Designing a helical minibinder against ClpS

Target, the ATP-dependent Clp protease adapter protein ClpS from Gammaproteobacteria: MKNEVNKEYTTNLEALTETGEPPLYAVVVHNDDFTPMEFVVGILEKFFFMDRQQAAQTMLEAHTNGKAACGIFSKDYAESKIVQVIEYAHTHEHPLHCSMEVA

Starting binder, 76 residues: SRKEVIKLIEKLIKKFKKLAKTYSKAPRKKLNKLIKKLEKVLSKAKKGEGEVKDLLAMTVEIMIEIDALIREVRRQ

Folding the sequences together gives this model.
């Protein structure tokens, strides 16, 4: 999936993994009992540019596994996405949690 | 893939069967009906019937109903 992180991927294609390249980060949404499922689908479509089916499958994965990856980004971009998602969810009064993990 | 969708539906059914046991009689009956709908989708998927995207769409529709029921129970 191409996004604003693509420029960083291009210049840092071999990120700092076990081979010494800059790491990439997966942005992860966490399941909770309070956030409506349709809201989670909407978040995935809005902030991660998923089509309806990708968003639906990701939301279902979050329900079954407790969490699901939404996209892979540079560190700074992942942090920015997390802030955007959390602020948007809080504005809509949902406790949706979003984090990042080294990919 | 069809295998991934089957595994997702199986996990959902297991999760909601456990939840249903914690519910009182009326909401438990409603949840069990929705779980049966998931079991029908699972059966269709295992038989190789239906496209993966349609199986996902059917699953999401049922999940929306389950979500609404869970919210209704929480308000009571």
């Amino acid at each position: 999936m191409k996004n604003e992180v693509n420029k960083e991927y291009t210049t840092n294609l071999e990120a700092l993994t076990e081979t010494g390249e800059p790491p990439l980060y997966a942005v992860v949404v966490h399941n909770d009992d309070f956030t409506p499922m349709e809201f989670v689908v909407g978040i995935l479509e809005k902030f991660f540019f998923m089509d309806r089916q990708q968003a639906a499958q990701t939301m279902l994965e979050a329900h079954t596994n407790g969490k699901a990856a939404c996209g892979i980004f540079s560190k700074d971009y992942a942090e920015s996405k997390i802030v955007q998602v959390i602020e948007y969810a809080h504005t809509h009064e949902h406790p949706l949690h979003c984090s990042m993990e080294v990919a | 893939s069809r295998k991934e969708v089957i595994k997702l539906i199986e996990k959902l059914i297991k999760k909601f069967k456990k939840l249903a046991k914690t519910y009182s009689k009326a909401p438990r009956k409603k949840l069990n009906k929705l779980i049966k709908k998931l079991e029908k989708v699972l059966s269709k998927a295992k038989k190789g019937e239906g496209e993966v995207k349609d199986l996902l769409a059917m699953t999401v529709e049922i999940m929306i109903e389950i979500d609404a029921l869970i919210r209704e129970v929480r308000r009571q």

The site on ClpS comprises a loop, Asp33 to Pro36, and helical surfaces from Met37 to Val41 and Arg52 to Thr64. The binder's first helix lies near target Leu60, His63 and Thr64, while its third runs from target Gln53 to the loop. All structures and outcomes here are computed, not measured. Every substitution is made in the binder, on the current lead, initially the starting design.

Would alanine 26 to lysine with lysine 53 to asparagine raise or lower binding relative to the current lead?

Prediction: Lower it, most likely. Binder position 26, in the second helix, has no lasting target contact either way, and position 53 rests against target Gln53 before and after. The contacts do not explain the decline.

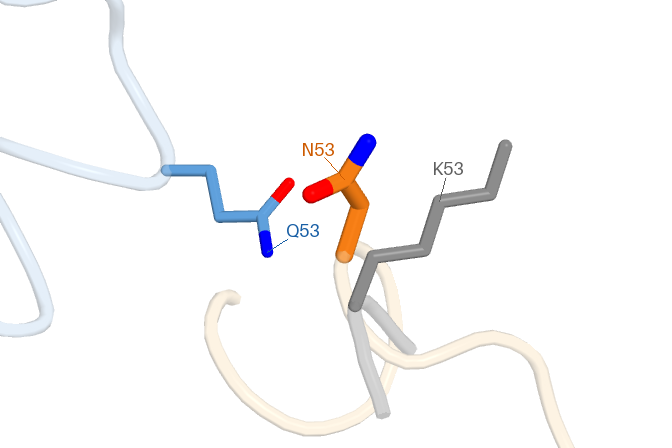
Lysine 53 to asparagine beside target Gln53, with the old side chain gray, the new orange and the target blue. These views use one predicted model apiece and draw its polar contacts as dashes; a bond that most other predictions lack is treated as absent in the text.

Does a design with leucine 12 to tyrosine and arginine 75 to alanine lose affinity?

Prediction: No, it is expected to gain affinity. Binder Leu12 touches target Thr64, whereas Tyr12 lies against target His63 and hydrogen-bonds to it. Position 75 has no stable contact, so the ring is the likelier cause, though it is not tested alone. Both substitutions carry forward.

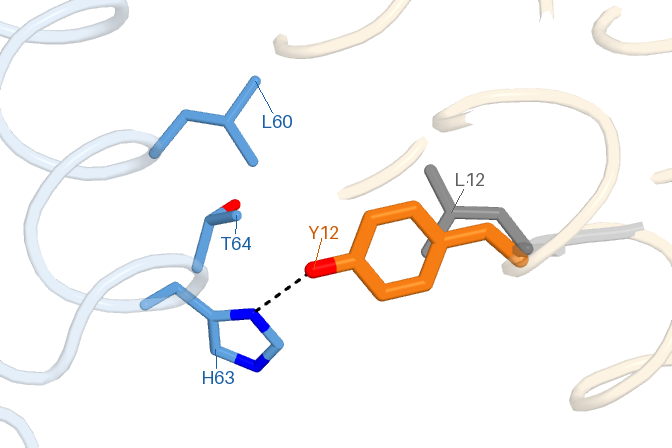
Leucine 12 to tyrosine near target Leu60, His63 and Thr64, with the old binder overlaid on the new pose.

Would valine 60 to glycine with methionine 63 to leucine bind less well than the current lead?

Prediction: No, it should bind far better. Binder Val60 presses against target Ala56 and Leu60, which Gly60 only grazes. Binder position 63 keeps target Met37 but gives up Leu60. Removing bulk may let the third helix settle closer, since binder Thr59 and Glu61 gain packing against target Leu60 and Arg52, respectively. This design becomes the current lead.

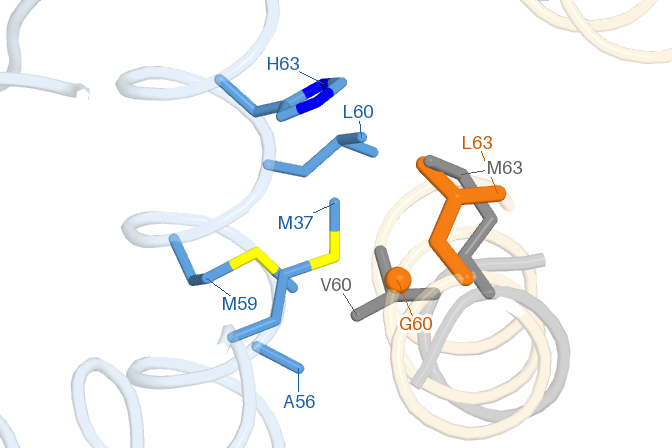
Valine 60 to glycine and methionine 63 to leucine among target Met37, Ala56, Met59 and Leu60.

Would lysine 53 to methionine with glutamate 61 to aspartate strengthen or weaken binding?

Prediction: Weaken it greatly, most likely. Binder Met53 meets target Gln57 more fully than lysine does. Binder Asp61 keeps the salt bridge to target Arg52 but loses glutamate's packing there, perhaps because it is one carbon shorter.

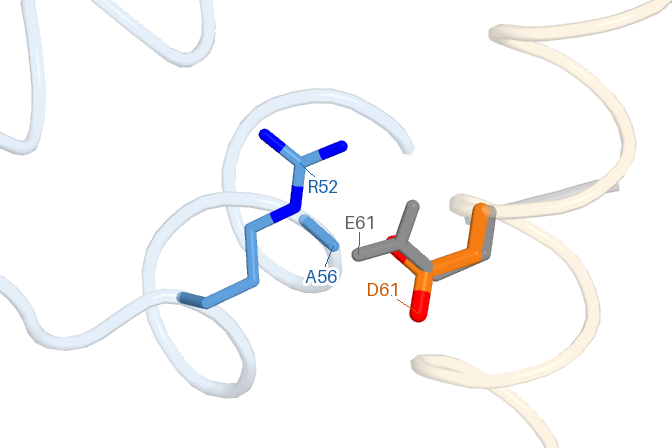
Glutamate 61 to aspartate near target Arg52 and Ala56.

Does lysine 53 to leucine with arginine 71 to threonine cost affinity?

Prediction: Yes, a large loss is expected, and the binder cannot be placed reliably. Binder Lys53 only brushes target Gln57, but Arg71 hydrogen-bonds to the backbone of target Phe34 and Thr35 and rests on Pro36. Threonine is probably too short to do the same.

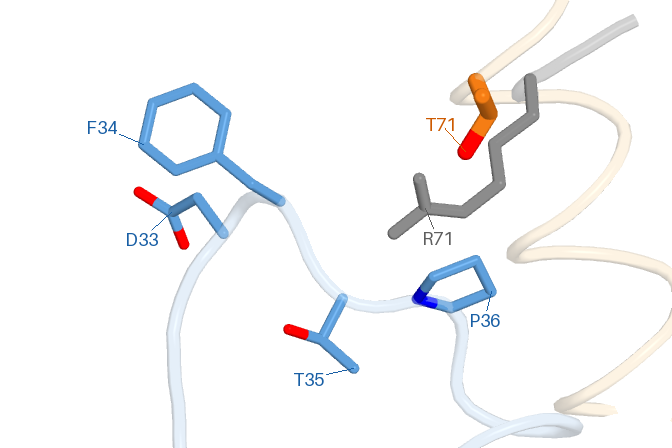
Arginine 71 to threonine beside target Asp33 to Pro36.

Would alanine 57 to histidine, glutamate 61 to tryptophan and isoleucine 64 to asparagine make the design bind less well?

Prediction: Yes, far less well, with no dependable modelled pose. In the current lead, binder Ala57 touches target Gln53, binder Glu61 pairs with target Arg52, and binder Ile64 nestles among target Glu38, Val41 and Met59. Losing both a charge pair and hydrophobic packing could be responsible.

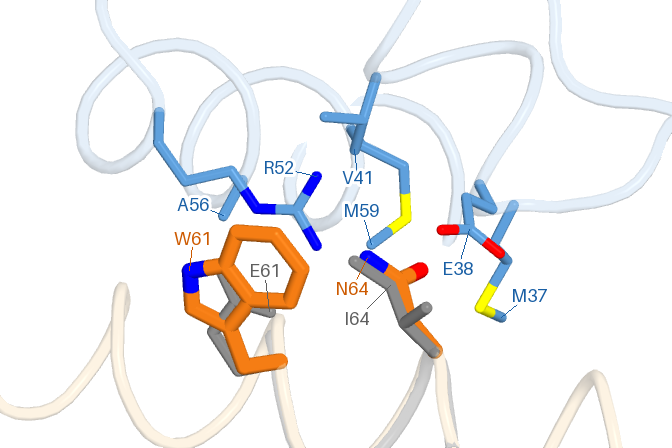
Glutamate 61 to tryptophan and isoleucine 64 to asparagine, overlaid on the earlier pose near target Val41, Arg52 and Met59.

Would leucine 8 to asparagine with isoleucine 64 to glutamate raise or lower binding?

Prediction: Lower it sharply, most likely; no convincing pose emerges. Binder Leu8 covers target Leu60 and Thr64, a role ill suited to polar asparagine. Binder Glu64 would presumably bring a negative charge beside target Glu38 and its nonpolar neighbors.

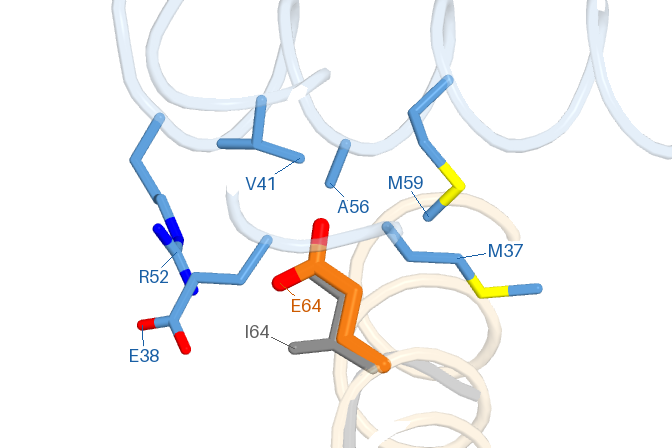
Isoleucine 64 to glutamate, overlaid on the earlier pose near target Glu38, Val41 and Met59.

Does a design with leucine 56 to arginine and isoleucine 64 to threonine lose affinity?

Prediction: Yes, computed affinity falls steeply. Binder position 56 retains target Leu60 but loses Gln57. Binder Thr64 touches target Met37 and Glu38 without isoleucine's reach to Val41 and Met59, suggesting that this hydrophobic patch needs covering.

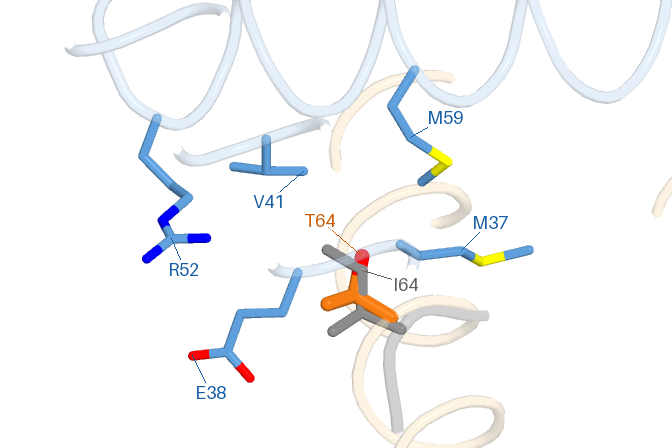
Isoleucine 64 to threonine near target Met37, Glu38, Val41 and Met59.

Would a design with alanine 57 to histidine, isoleucine 64 to tryptophan and arginine 71 to methionine bind less well?

Prediction: Yes, much less well, and its modelled placement is uncertain. The rings may crowd the surfaces around target Gln53 and Val41, while methionine cannot supply arginine's hydrogen bonds to the target loop.

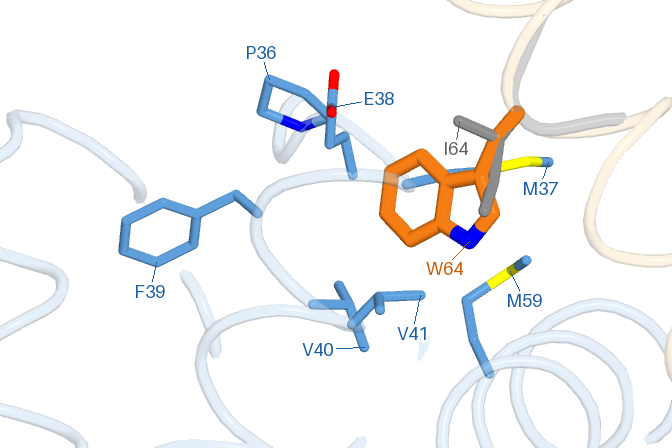
Isoleucine 64 to tryptophan, overlaid on the earlier pose near target Met37, Val41 and Met59.

Would binding rise or fall with tyrosine 12 to asparagine, leucine 56 to lysine and isoleucine 64 to glutamine?

Prediction: It would likely fall a long way, leaving no trustworthy pose. In the current lead, binder Tyr12 and Leu56 both contact target Leu60, and binder Ile64 covers target Val41 and Met59. More polar replacements probably suit these greasy surfaces poorly.

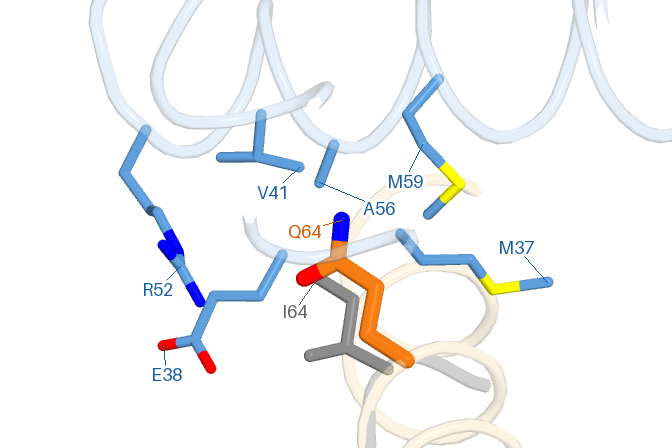
Isoleucine 64 to glutamine, overlaid on the earlier pose near target Glu38, Val41 and Met59.

Is affinity lost with isoleucine 64 to histidine and arginine 71 to leucine?

Prediction: Yes, heavily, and the computed complex has no reliable arrangement. Histidine offers a polar ring to the patch around target Val41, and leucine's side chain cannot hydrogen-bond to the target loop. Either could contribute.

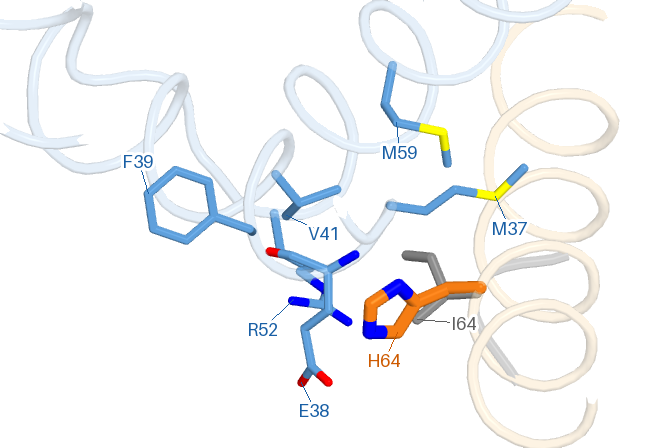
Isoleucine 64 to histidine, overlaid on the earlier pose near target Glu38, Val41 and Met59.

Would a design with leucine 56 to methionine, glycine 60 to methionine and arginine 71 to leucine bind less well?

Prediction: Yes, weaker binding is expected. Binder Met56 loses leucine's hold on target Gln57 and Leu60, although binder Met60 reaches target Ala56 and Gln57. Binder Leu71 lies against target Phe34 and Pro36 without arginine's hydrogen bonds. A bond gained between binder Arg74 and the backbone of target Asp33 may partly compensate.

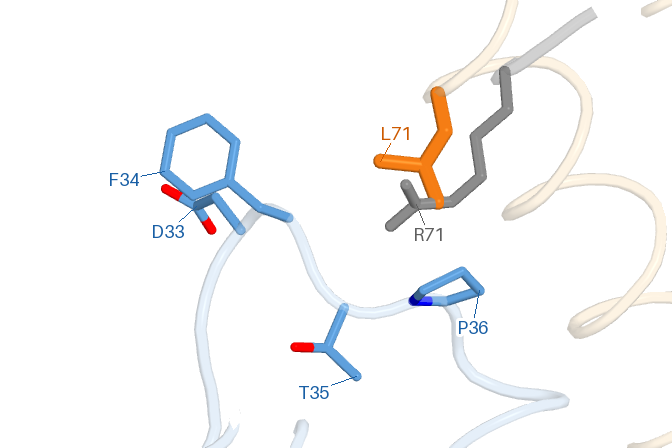
Arginine 71 to leucine beside target Asp33 to Pro36.

Would aspartate 54 to glutamate with arginine 71 to alanine raise or lower binding?

Prediction: Lower it greatly, most likely. Binder position 54 loses its hydrogen bond to target Gln53, and binder Ala71 makes no lasting contact with the target loop. Polar anchors at both ends of the third helix thus appear to give way together.

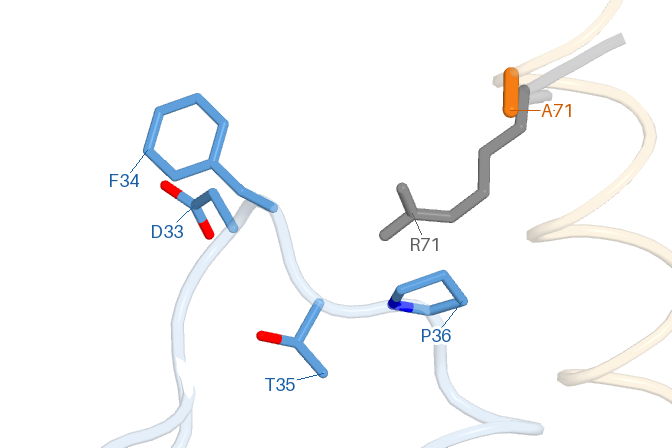
Arginine 71 to alanine beside target Asp33 to Pro36.

Does lysine 53 to asparagine with glycine 60 to phenylalanine cost affinity?

Prediction: Yes, the expected loss is large. Binder Asn53 gains a hydrogen bond to target Gln53 as binder Asp54 loses its own. Binder Phe60 sits on target Ala56, while binder Leu8 and Tyr12 both lose target Thr64. The bulky ring may prop the proteins apart.

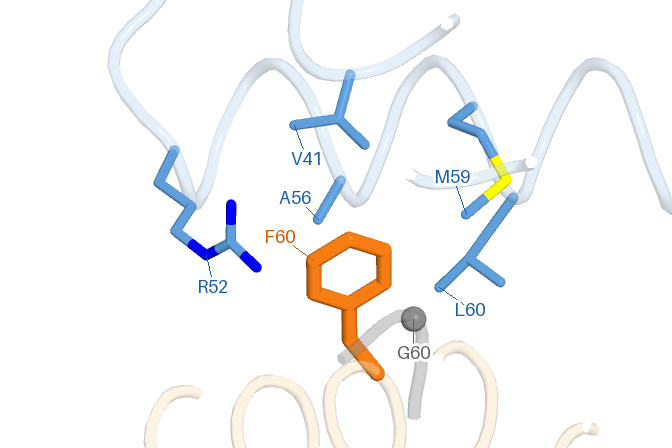
Glycine 60 to phenylalanine near target Ala56, Met59 and Leu60.

Would a design with leucine 63 to histidine, aspartate 67 to methionine and arginine 71 to tryptophan bind less well?

Prediction: Yes, far less well, with no clear modelled pose. Binder Leu63 and Asp67 both contact target Met37 in the current lead, and Asp67 hydrogen-bonds to its backbone. Replacing them along with binder Arg71 probably dismantles the grip on the loop and adjoining helix.

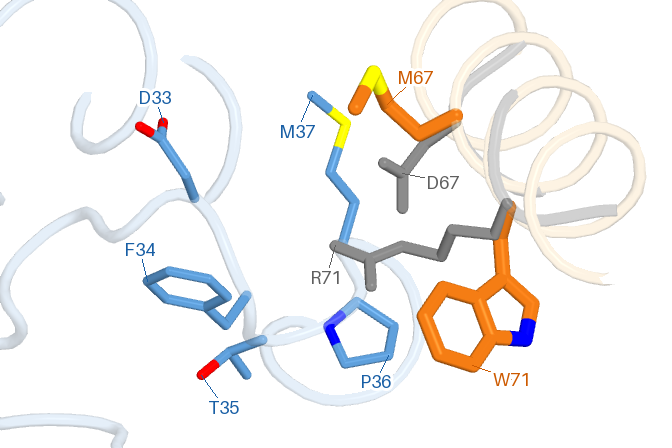
Aspartate 67 to methionine and arginine 71 to tryptophan, overlaid on the earlier pose beside target Asp33 to Met37.

Would tyrosine 12 to phenylalanine, lysine 53 to asparagine and leucine 63 to methionine raise or lower binding?

Prediction: Raise it, most likely. Binder Phe12 stays against target Leu60 and His63 without tyrosine's hydrogen bond, suggesting that the ring matters more than the hydroxyl. Binder Asn53 settles against target Gln57, and binder Met63 keeps target Met37. No single substitution can be credited, and all three carry forward.

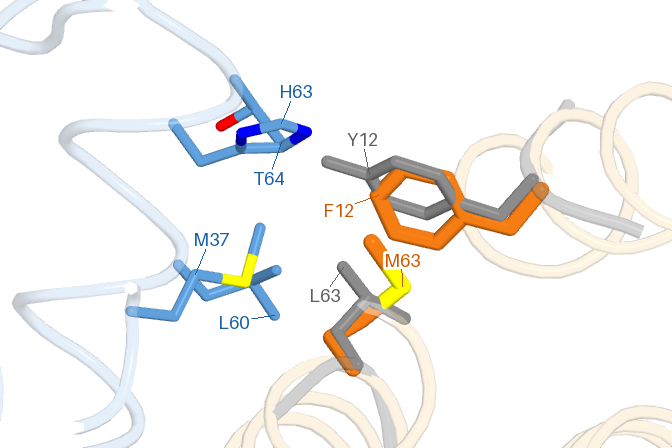
Tyrosine 12 to phenylalanine and leucine 63 to methionine near target Met37, Leu60, His63 and Thr64.

Does a design with leucine 8 to aspartate, phenylalanine 12 to glutamine and isoleucine 64 to tryptophan lose affinity?

Prediction: Yes, a steep loss is expected. Binder Asp8 and Gln12 lose target Leu60 and merely skim Thr64 and His63, respectively. Binder Trp64 spreads to target Arg52 and Ala56, and binder Glu61 loses its salt bridge to that arginine, possibly through crowding.

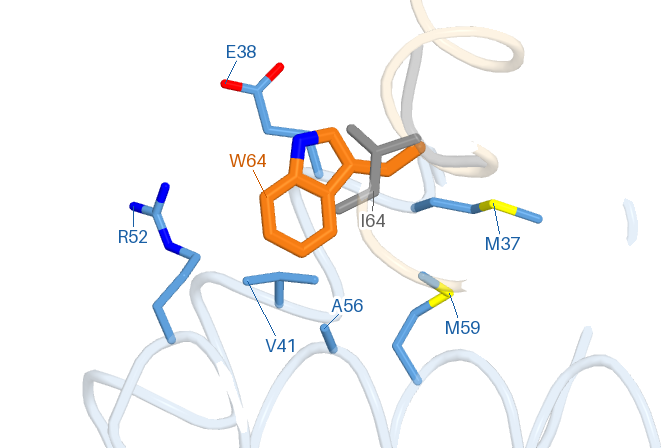
Isoleucine 64 to tryptophan among target Met37, Val41, Arg52, Ala56 and Met59.

The best design overall, predicted to bind far better than the start, carries leucine 12 to phenylalanine, lysine 53 to asparagine, valine 60 to glycine and arginine 75 to alanine: SRKEVIKLIEKFIKKFKKLAKTYSKAPRKKLNKLIKKLEKVLSKAKKGEGEVNDLLAMTGEIMIEIDALIREVRAQ

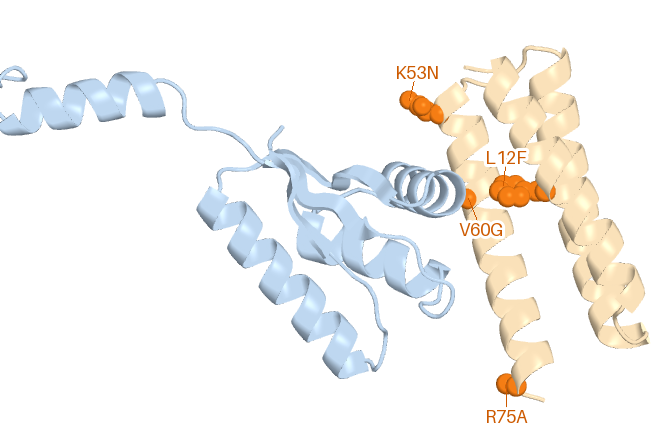
The final complex, with the target pale blue, the binder pale orange and side chains differing from the start as orange spheres.

The predictions favor a hydrophobic center flanked by polar anchors, although substitutions always come in groups, so individual roles are inferred. On the binder's first helix, they favor Leu8 and an aromatic ring at 12, together covering target Leu60, His63 and Thr64. On the third, they favor glycine at 60, methionine or leucine at 63 against target Met37, and isoleucine at 64 against target Val41 and Met59.

The favored anchors are binder Asp54 to target Gln53, binder Glu61 to target Arg52, binder Asp67 to the backbone of target Met37, and binder Arg71 to the target loop's backbone. The predictions argue against bulk at binder position 60, small polar residues at 8 and 12, polar or oversized residues at 64, and replacing Glu61 or Arg71.